Side-chain replacements in a minibinder against an EVE domain-containing protein

A tryptophan on a surface loop marks the site studied here on an EVE domain-containing protein from Chloroflexota. The binder is an 81-residue helical miniprotein.

Target sequence: MINYWMVSIPQSKYEIFIKNKDKQIEFTKKYQKRVKRIEVDDRIIIYIKDIKKWIMSATIISPAKSIIKSRWSDDITDYIYGVNLNIDKKLDESDAIDATYIAPSLEYLKKWLPYHWELAFYESMHILSSRDFKLIESEMNRG

Starting binder sequence: GREEQIRYLKIILILLYRHQFYVNLAPKESPELEELKREAEALVERVRKSLDGLKEVAEEMEKVADRTEDLYFKQREELEQ

All structures and effects on binding are computed predictions, not measurements. Each design is made from, and compared with, the best one so far, called the template. The starting binder is the first template.

1. F21V in helix 1 and F73E in helix 3 together score below the template. Valine keeps the contacts with target Y108 and I127 but no longer reaches L128, while glutamate retains target R37 and loses W5 and I127. The salt bridge from binder R18 to target E123 also disappears. Reduced nonpolar packing probably outweighs the new contacts that helix 1 makes with target W112 and L113, though neither replacement is isolated.

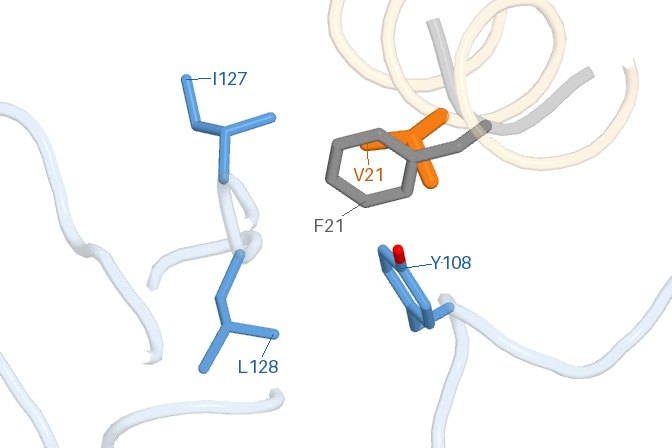
F21V beside target Y108, I127 and L128, with the old side chain in gray, the new one in orange and target residues in blue. The close-ups each come from a single predicted structure, whose polar contacts are dashed; the text goes by what most predictions agree on, which may be fewer bonds.

2. With R18H in helix 1 and R76T in helix 3, the design scores far below the template. Binder R18 normally pairs with target E123, despite the like charge of target R34 nearby, and binder R76 lies against target M1 and hydrogen-bonds to N3. The variant cannot be placed reliably. Shorter side chains may fail to span these gaps, but either replacement could be responsible.

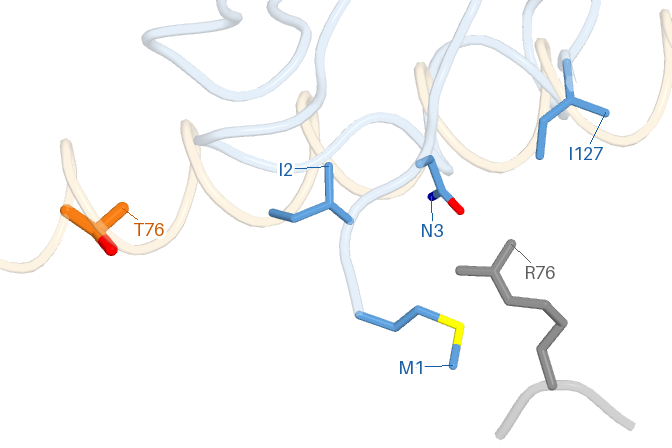
R76T, overlaid on the template's pose, near target M1, N3 and I127.

3. Combining L25F in helix 1 with F73Y puts the design far below the template. In the template, binder L25 touches target S129, and binder F73 sits against target W5, R37 and I127. Both replacements add bulk, and tyrosine brings a hydroxyl that is costly to bury unpaired. Without a dependable model of the complex, these causes remain conjecture.

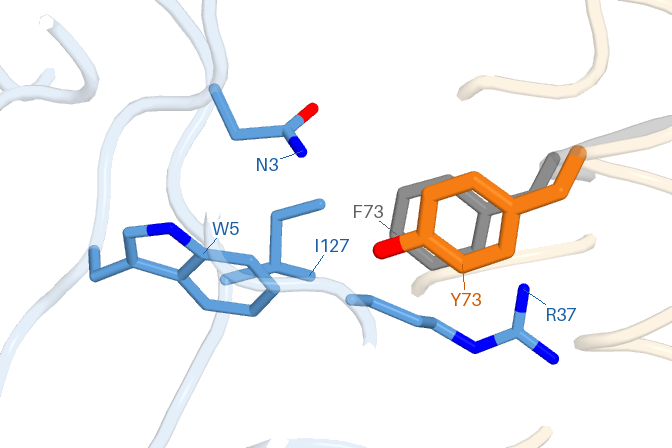
F73Y among target N3, W5, R37 and I127.

4. F73V alone scores below the template. Valine still meets target R37 but falls short of W5 and I127. Since valine is also nonpolar, the result suggests that hydrophobicity is not enough here, and that the side chain needs the reach and breadth to cover these residues together.

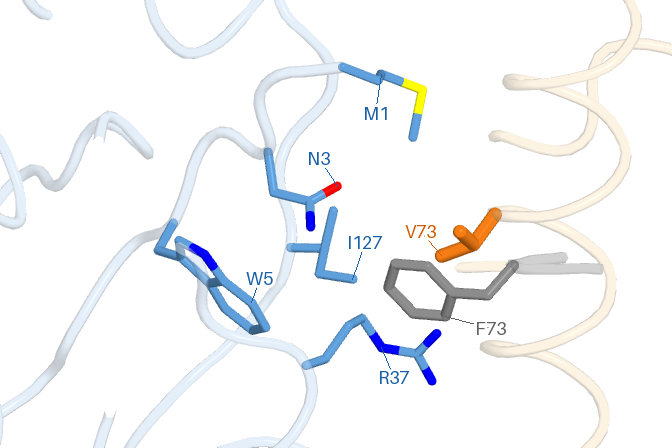
F73V with target W5, R37 and I127 nearby.

5. The helix 3 replacement E69Y scores far below the template. The glutamate forms salt bridges with target R34 and R37, two arginines on a basic helix. No trustworthy bound arrangement emerges for tyrosine, plausibly because a bulky neutral ring cannot offset their positive charge.

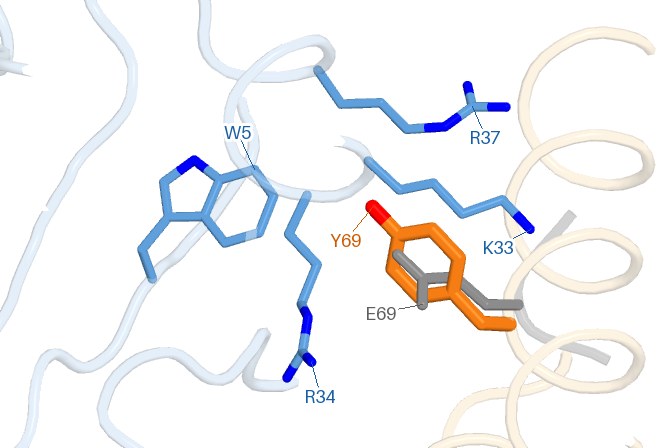
E69Y beside target K33, R34 and R37.

6. A design carrying F73Q falls below the template. Like glutamate and valine, glutamine keeps only target R37, giving up W5 and I127. Binder Y17 and Q20 gain hydrogen bonds to target W112, but these apparently do not make up for exchanging a broad ring for a narrow polar chain.

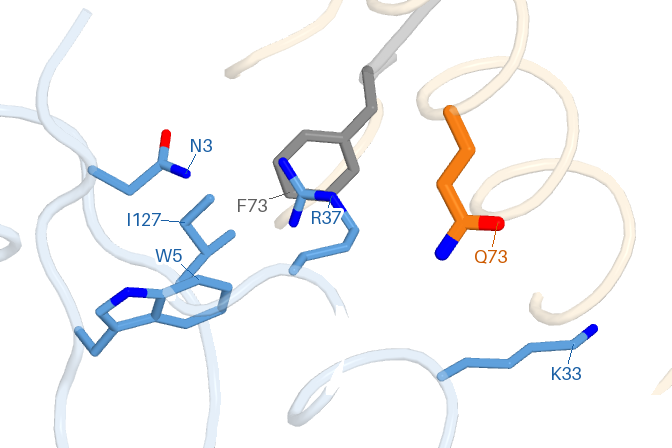
F73Q and target N3, W5, K33, R37 and I127.

7. L13I in helix 1, together with F73W, scores far above the template. Isoleucine keeps target L119 and adds L113. Tryptophan preserves the packing against target W5, R37 and I127 and extends it to N3. Elsewhere, binder Q20 gains a hydrogen bond to target W112, while binder E69 and D70 lose their salt bridges to target R37. The larger indole plausibly covers this patch more fully, although the credit cannot be divided between the replacements. Both are carried forward in the new template.

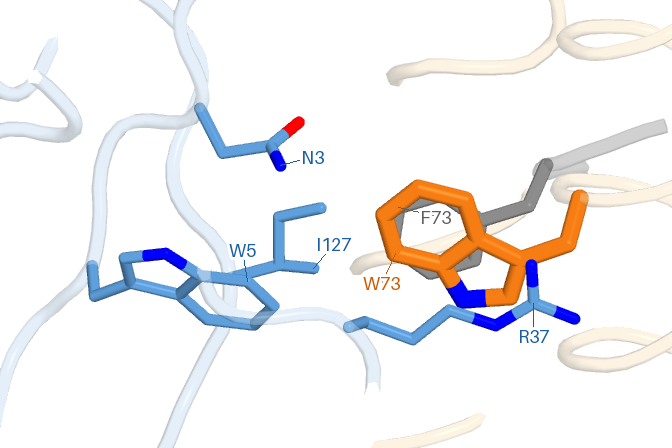
F73W among target N3, W5, R37 and I127.

8. F21R lifts the design above the template. The phenylalanine lies against target Y108, L109 and A120. Arginine runs alongside target Y108, H126 and I127, hydrogen-bonds to the backbone of A120 and forms a salt bridge with E123. Binder N24 also gains a hydrogen bond to the backbone of target E107. The position appears to suit a side chain that packs with its stem and bonds with its tip. This design becomes the template.

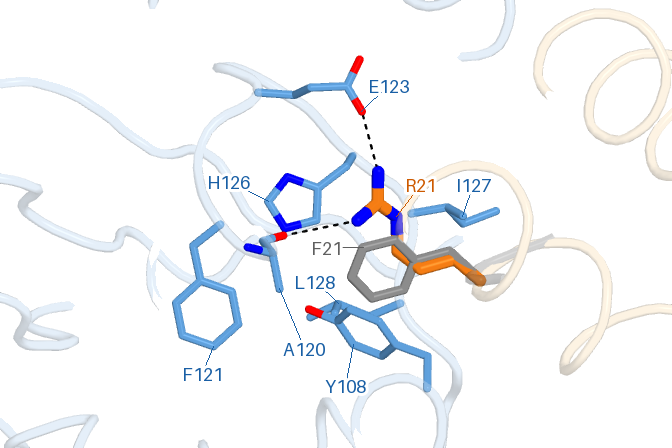
F21R with target Y108, A120, E123, H126 and I127.

9. The pair L25F and Y72E scores far below the template. Phenylalanine touches the same target residues as leucine: I127, L128 and S129. In helix 3, glutamate trades the tyrosine's contact with target I127 for a salt bridge to R37, and binder R76 now sits close to that same positive residue. Lost packing and repulsion may explain the drop, but L25F also appears in design 3 and could contribute.

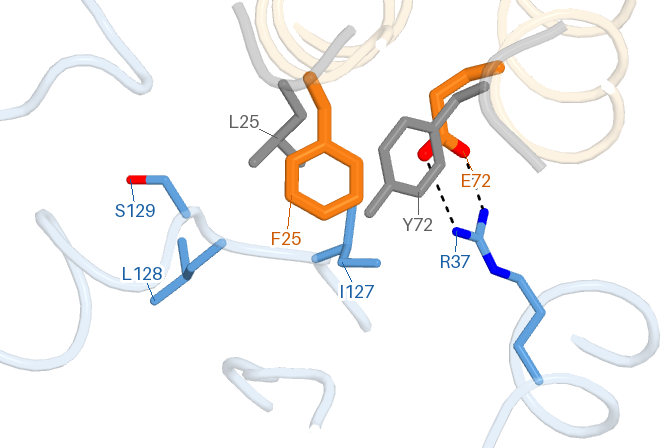
L25F and Y72E near target R37, I127, L128 and S129.

10. R21Q scores about level with the template, which keeps its arginine. Glutamine retains contact with target Y108 and I127 and hydrogen-bonds to the backbone of I127 instead of A120. The salt bridge from this position to target E123 therefore seems dispensable. What the two side chains share is packing combined with a bond to the target backbone.

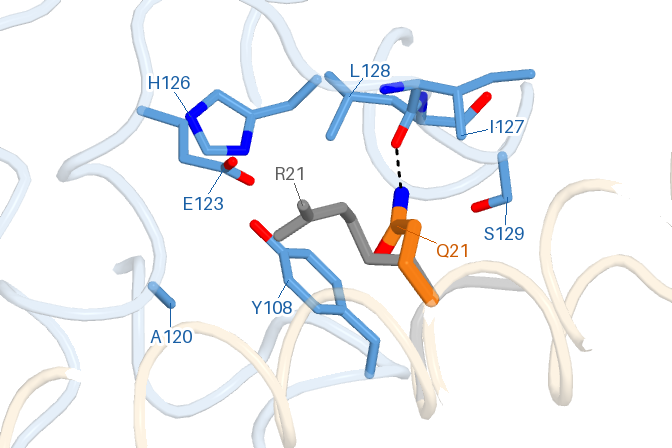
R21Q beside target Y108, A120, E123 and I127.

11. With Q20V in helix 1, the design ranks below the template. Glutamine rests against target Y108 and W112 and hydrogen-bonds to the latter, whereas valine only grazes Y108. Helix 2 also loses contacts: binder E41 and V44 leave target W112, and the salt bridge from E41 to target K111 breaks. The glutamine may thus help hold this loop against both helices.

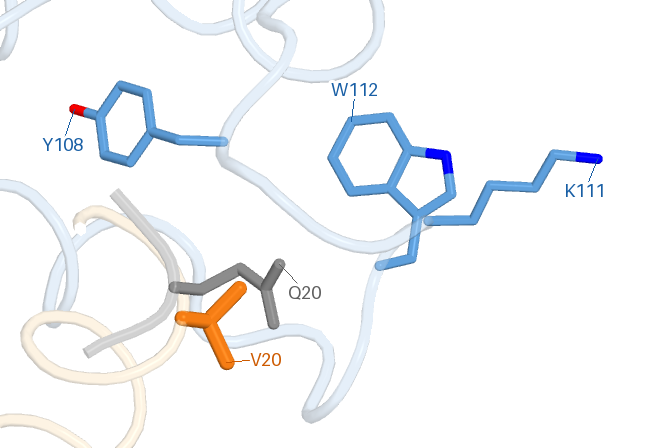
Q20V next to target Y108, K111 and W112.

12. Q20K, paired with the loop replacement E29M, scores below the template. Lysine still touches target W112 but loses the hydrogen bond and the contact with Y108. Polar links from binder Y17, N24 and E41 go as well. Binder position 29 has no stable contact in either form, so the lysine is the likelier cause, perhaps because it brings positive charge near target K111.

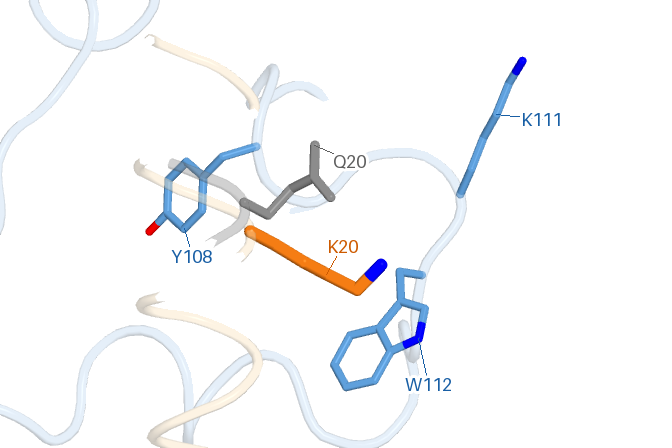
Q20K beside target Y108, K111 and W112.

13. E39Q in helix 2 leaves the design roughly even with the template and is not retained. Neither side chain makes lasting contact with the target, which probably explains why removing the charge matters so little.

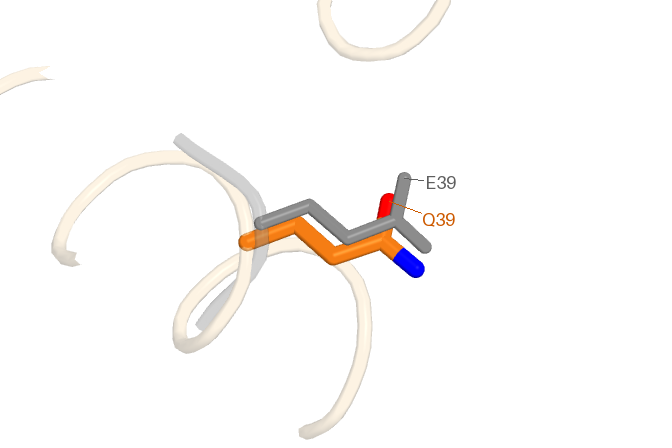
E39Q, with no target residue close enough to be drawn.

14. E80M, near the end of helix 3, scores about the same as the template and is not kept. Glutamate only brushes target M1, and methionine finds no regular partner. This peripheral contact seems to add little to predicted binding.

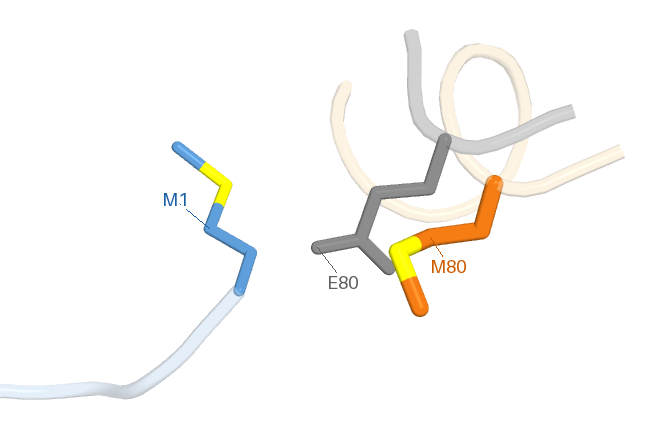
E80M and target M1.

15. The helix 1 replacement Y22N drops the design far below the template. The tyrosine leans on target I127, as do binder R21, L25, Y72 and W73. The variant has no reliable predicted placement, but small, polar asparagine would be expected to leave a gap in this cluster around the isoleucine.

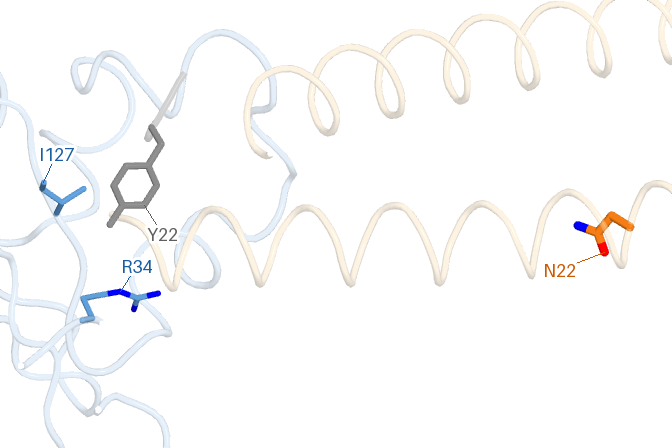
Y22N, overlaid on the template's pose, near target R34 and I127.

16. Y17D, also in helix 1, scores below the template. Tyrosine contacts target L109, W112 and A120 and hydrogen-bonds to the W112 backbone, while aspartate reaches only A120. Binder I14 also loses touch with target E123, and binder R21 loses its backbone hydrogen bond. A short, charged side chain seems poorly matched to this largely nonpolar patch.

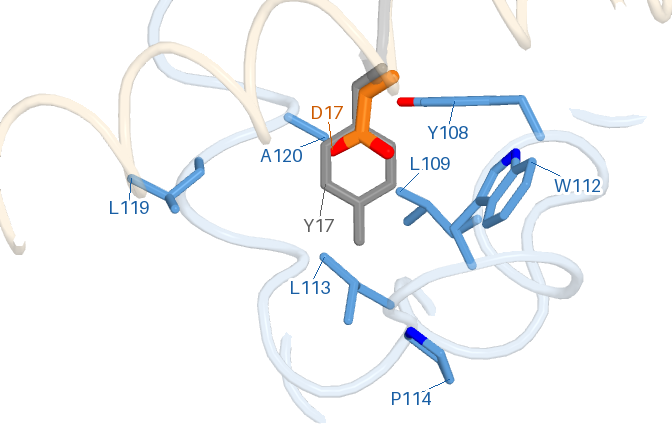
Y17D among target L109, W112, L113 and A120.

17. L79K in helix 3 scores on a par with the template, which stays unchanged. Neither leucine nor lysine engages the target consistently, so the added charge is presumably accommodated in solvent.

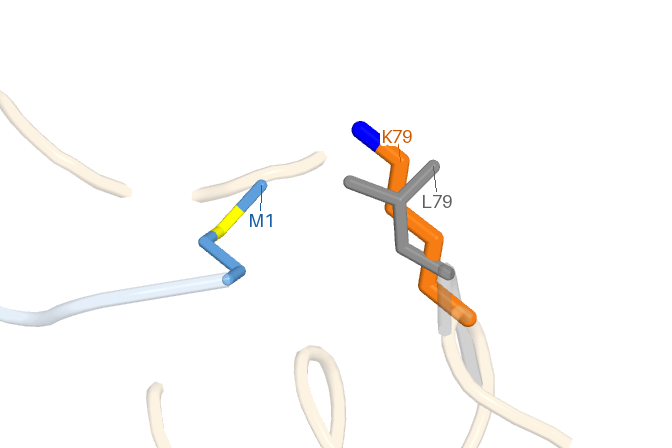
L79K shown with target M1.

18. Together, L25M and R76V score far below the template. Binder L25 fits against target I127, L128 and S129, and binder R76 contacts target M1 and hydrogen-bonds to N3. The modelled complex is too uncertain to show new contacts. Valine's side chain cannot make that hydrogen bond, and methionine is more flexible than leucine. Design 2 also loses R76 and fares similarly, but neither design isolates it.

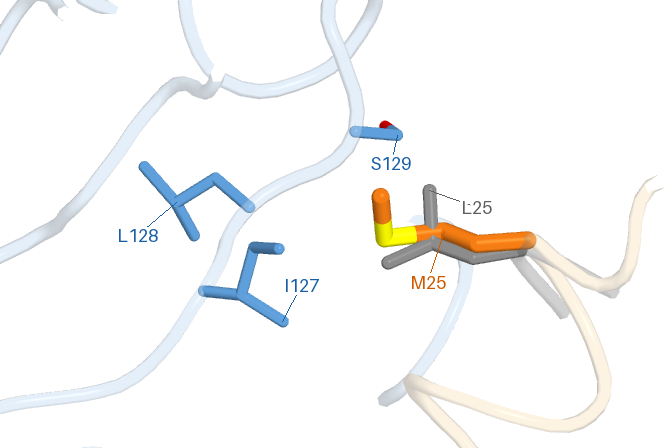
L25M beside target I127, L128 and S129.

19. Y17F combined with L79A roughly matches the template, and neither is carried forward. Phenylalanine keeps target L109 and A120 and picks up L113, while losing both the packing and the hydrogen bond with W112. Binder position 79 remains without a stable contact. Set beside Y17D, this suggests that the ring matters more than its hydroxyl.

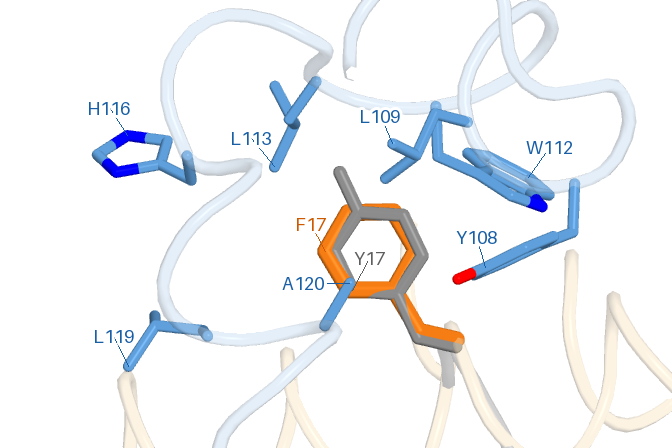
Y17F among target L109, W112, L113 and A120.

The best design overall is design 8, which carries L13I, F21R and F73W. It scores far above the starting binder, and its interface is predicted with confidence.

Final binder sequence: GREEQIRYLKIIIILLYRHQRYVNLAPKESPELEELKREAEALVERVRKSLDGLKEVAEEMEKVADRTEDLYWKQREELEQ

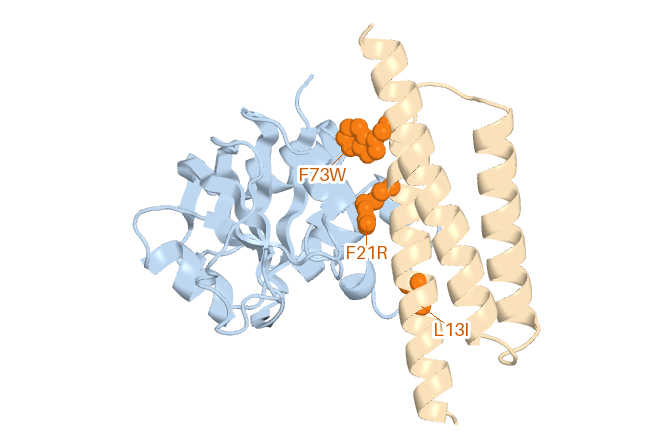
The final complex, with the target in pale blue, the binder in pale orange and side chains that differ from the start as orange spheres.

The predictions favor broad packing around target I127 and W5. Binder position 73 does best with tryptophan, tested alongside isoleucine at 13, and worse with valine or glutamine than with phenylalanine. Binder Y22, L25 and Y72 complete this cluster, with the clearest evidence for Y22. At binder position 21, arginine or glutamine supplies both packing and a hydrogen bond to the target backbone.

Around target W112, the favored binder has an aromatic ring at 17 and a hydrogen-bonding glutamine at 20, supported by E41 and V44. Charged side chains fill out the interface. Binder E69 and D70 pair with target R34 and K33, binder R18 pairs with target E123, and binder R76 reaches target M1 and N3, although these two arginines are tested only in double replacements.

The results argue against small polar residues at binder positions 17 and 22, valine or lysine at 20, and tyrosine in place of the acid at 69. Paired changes involving 18, 25, 72 or 76 also fare poorly, while those tried at 39, 79 and 80 leave predicted binding about where it is.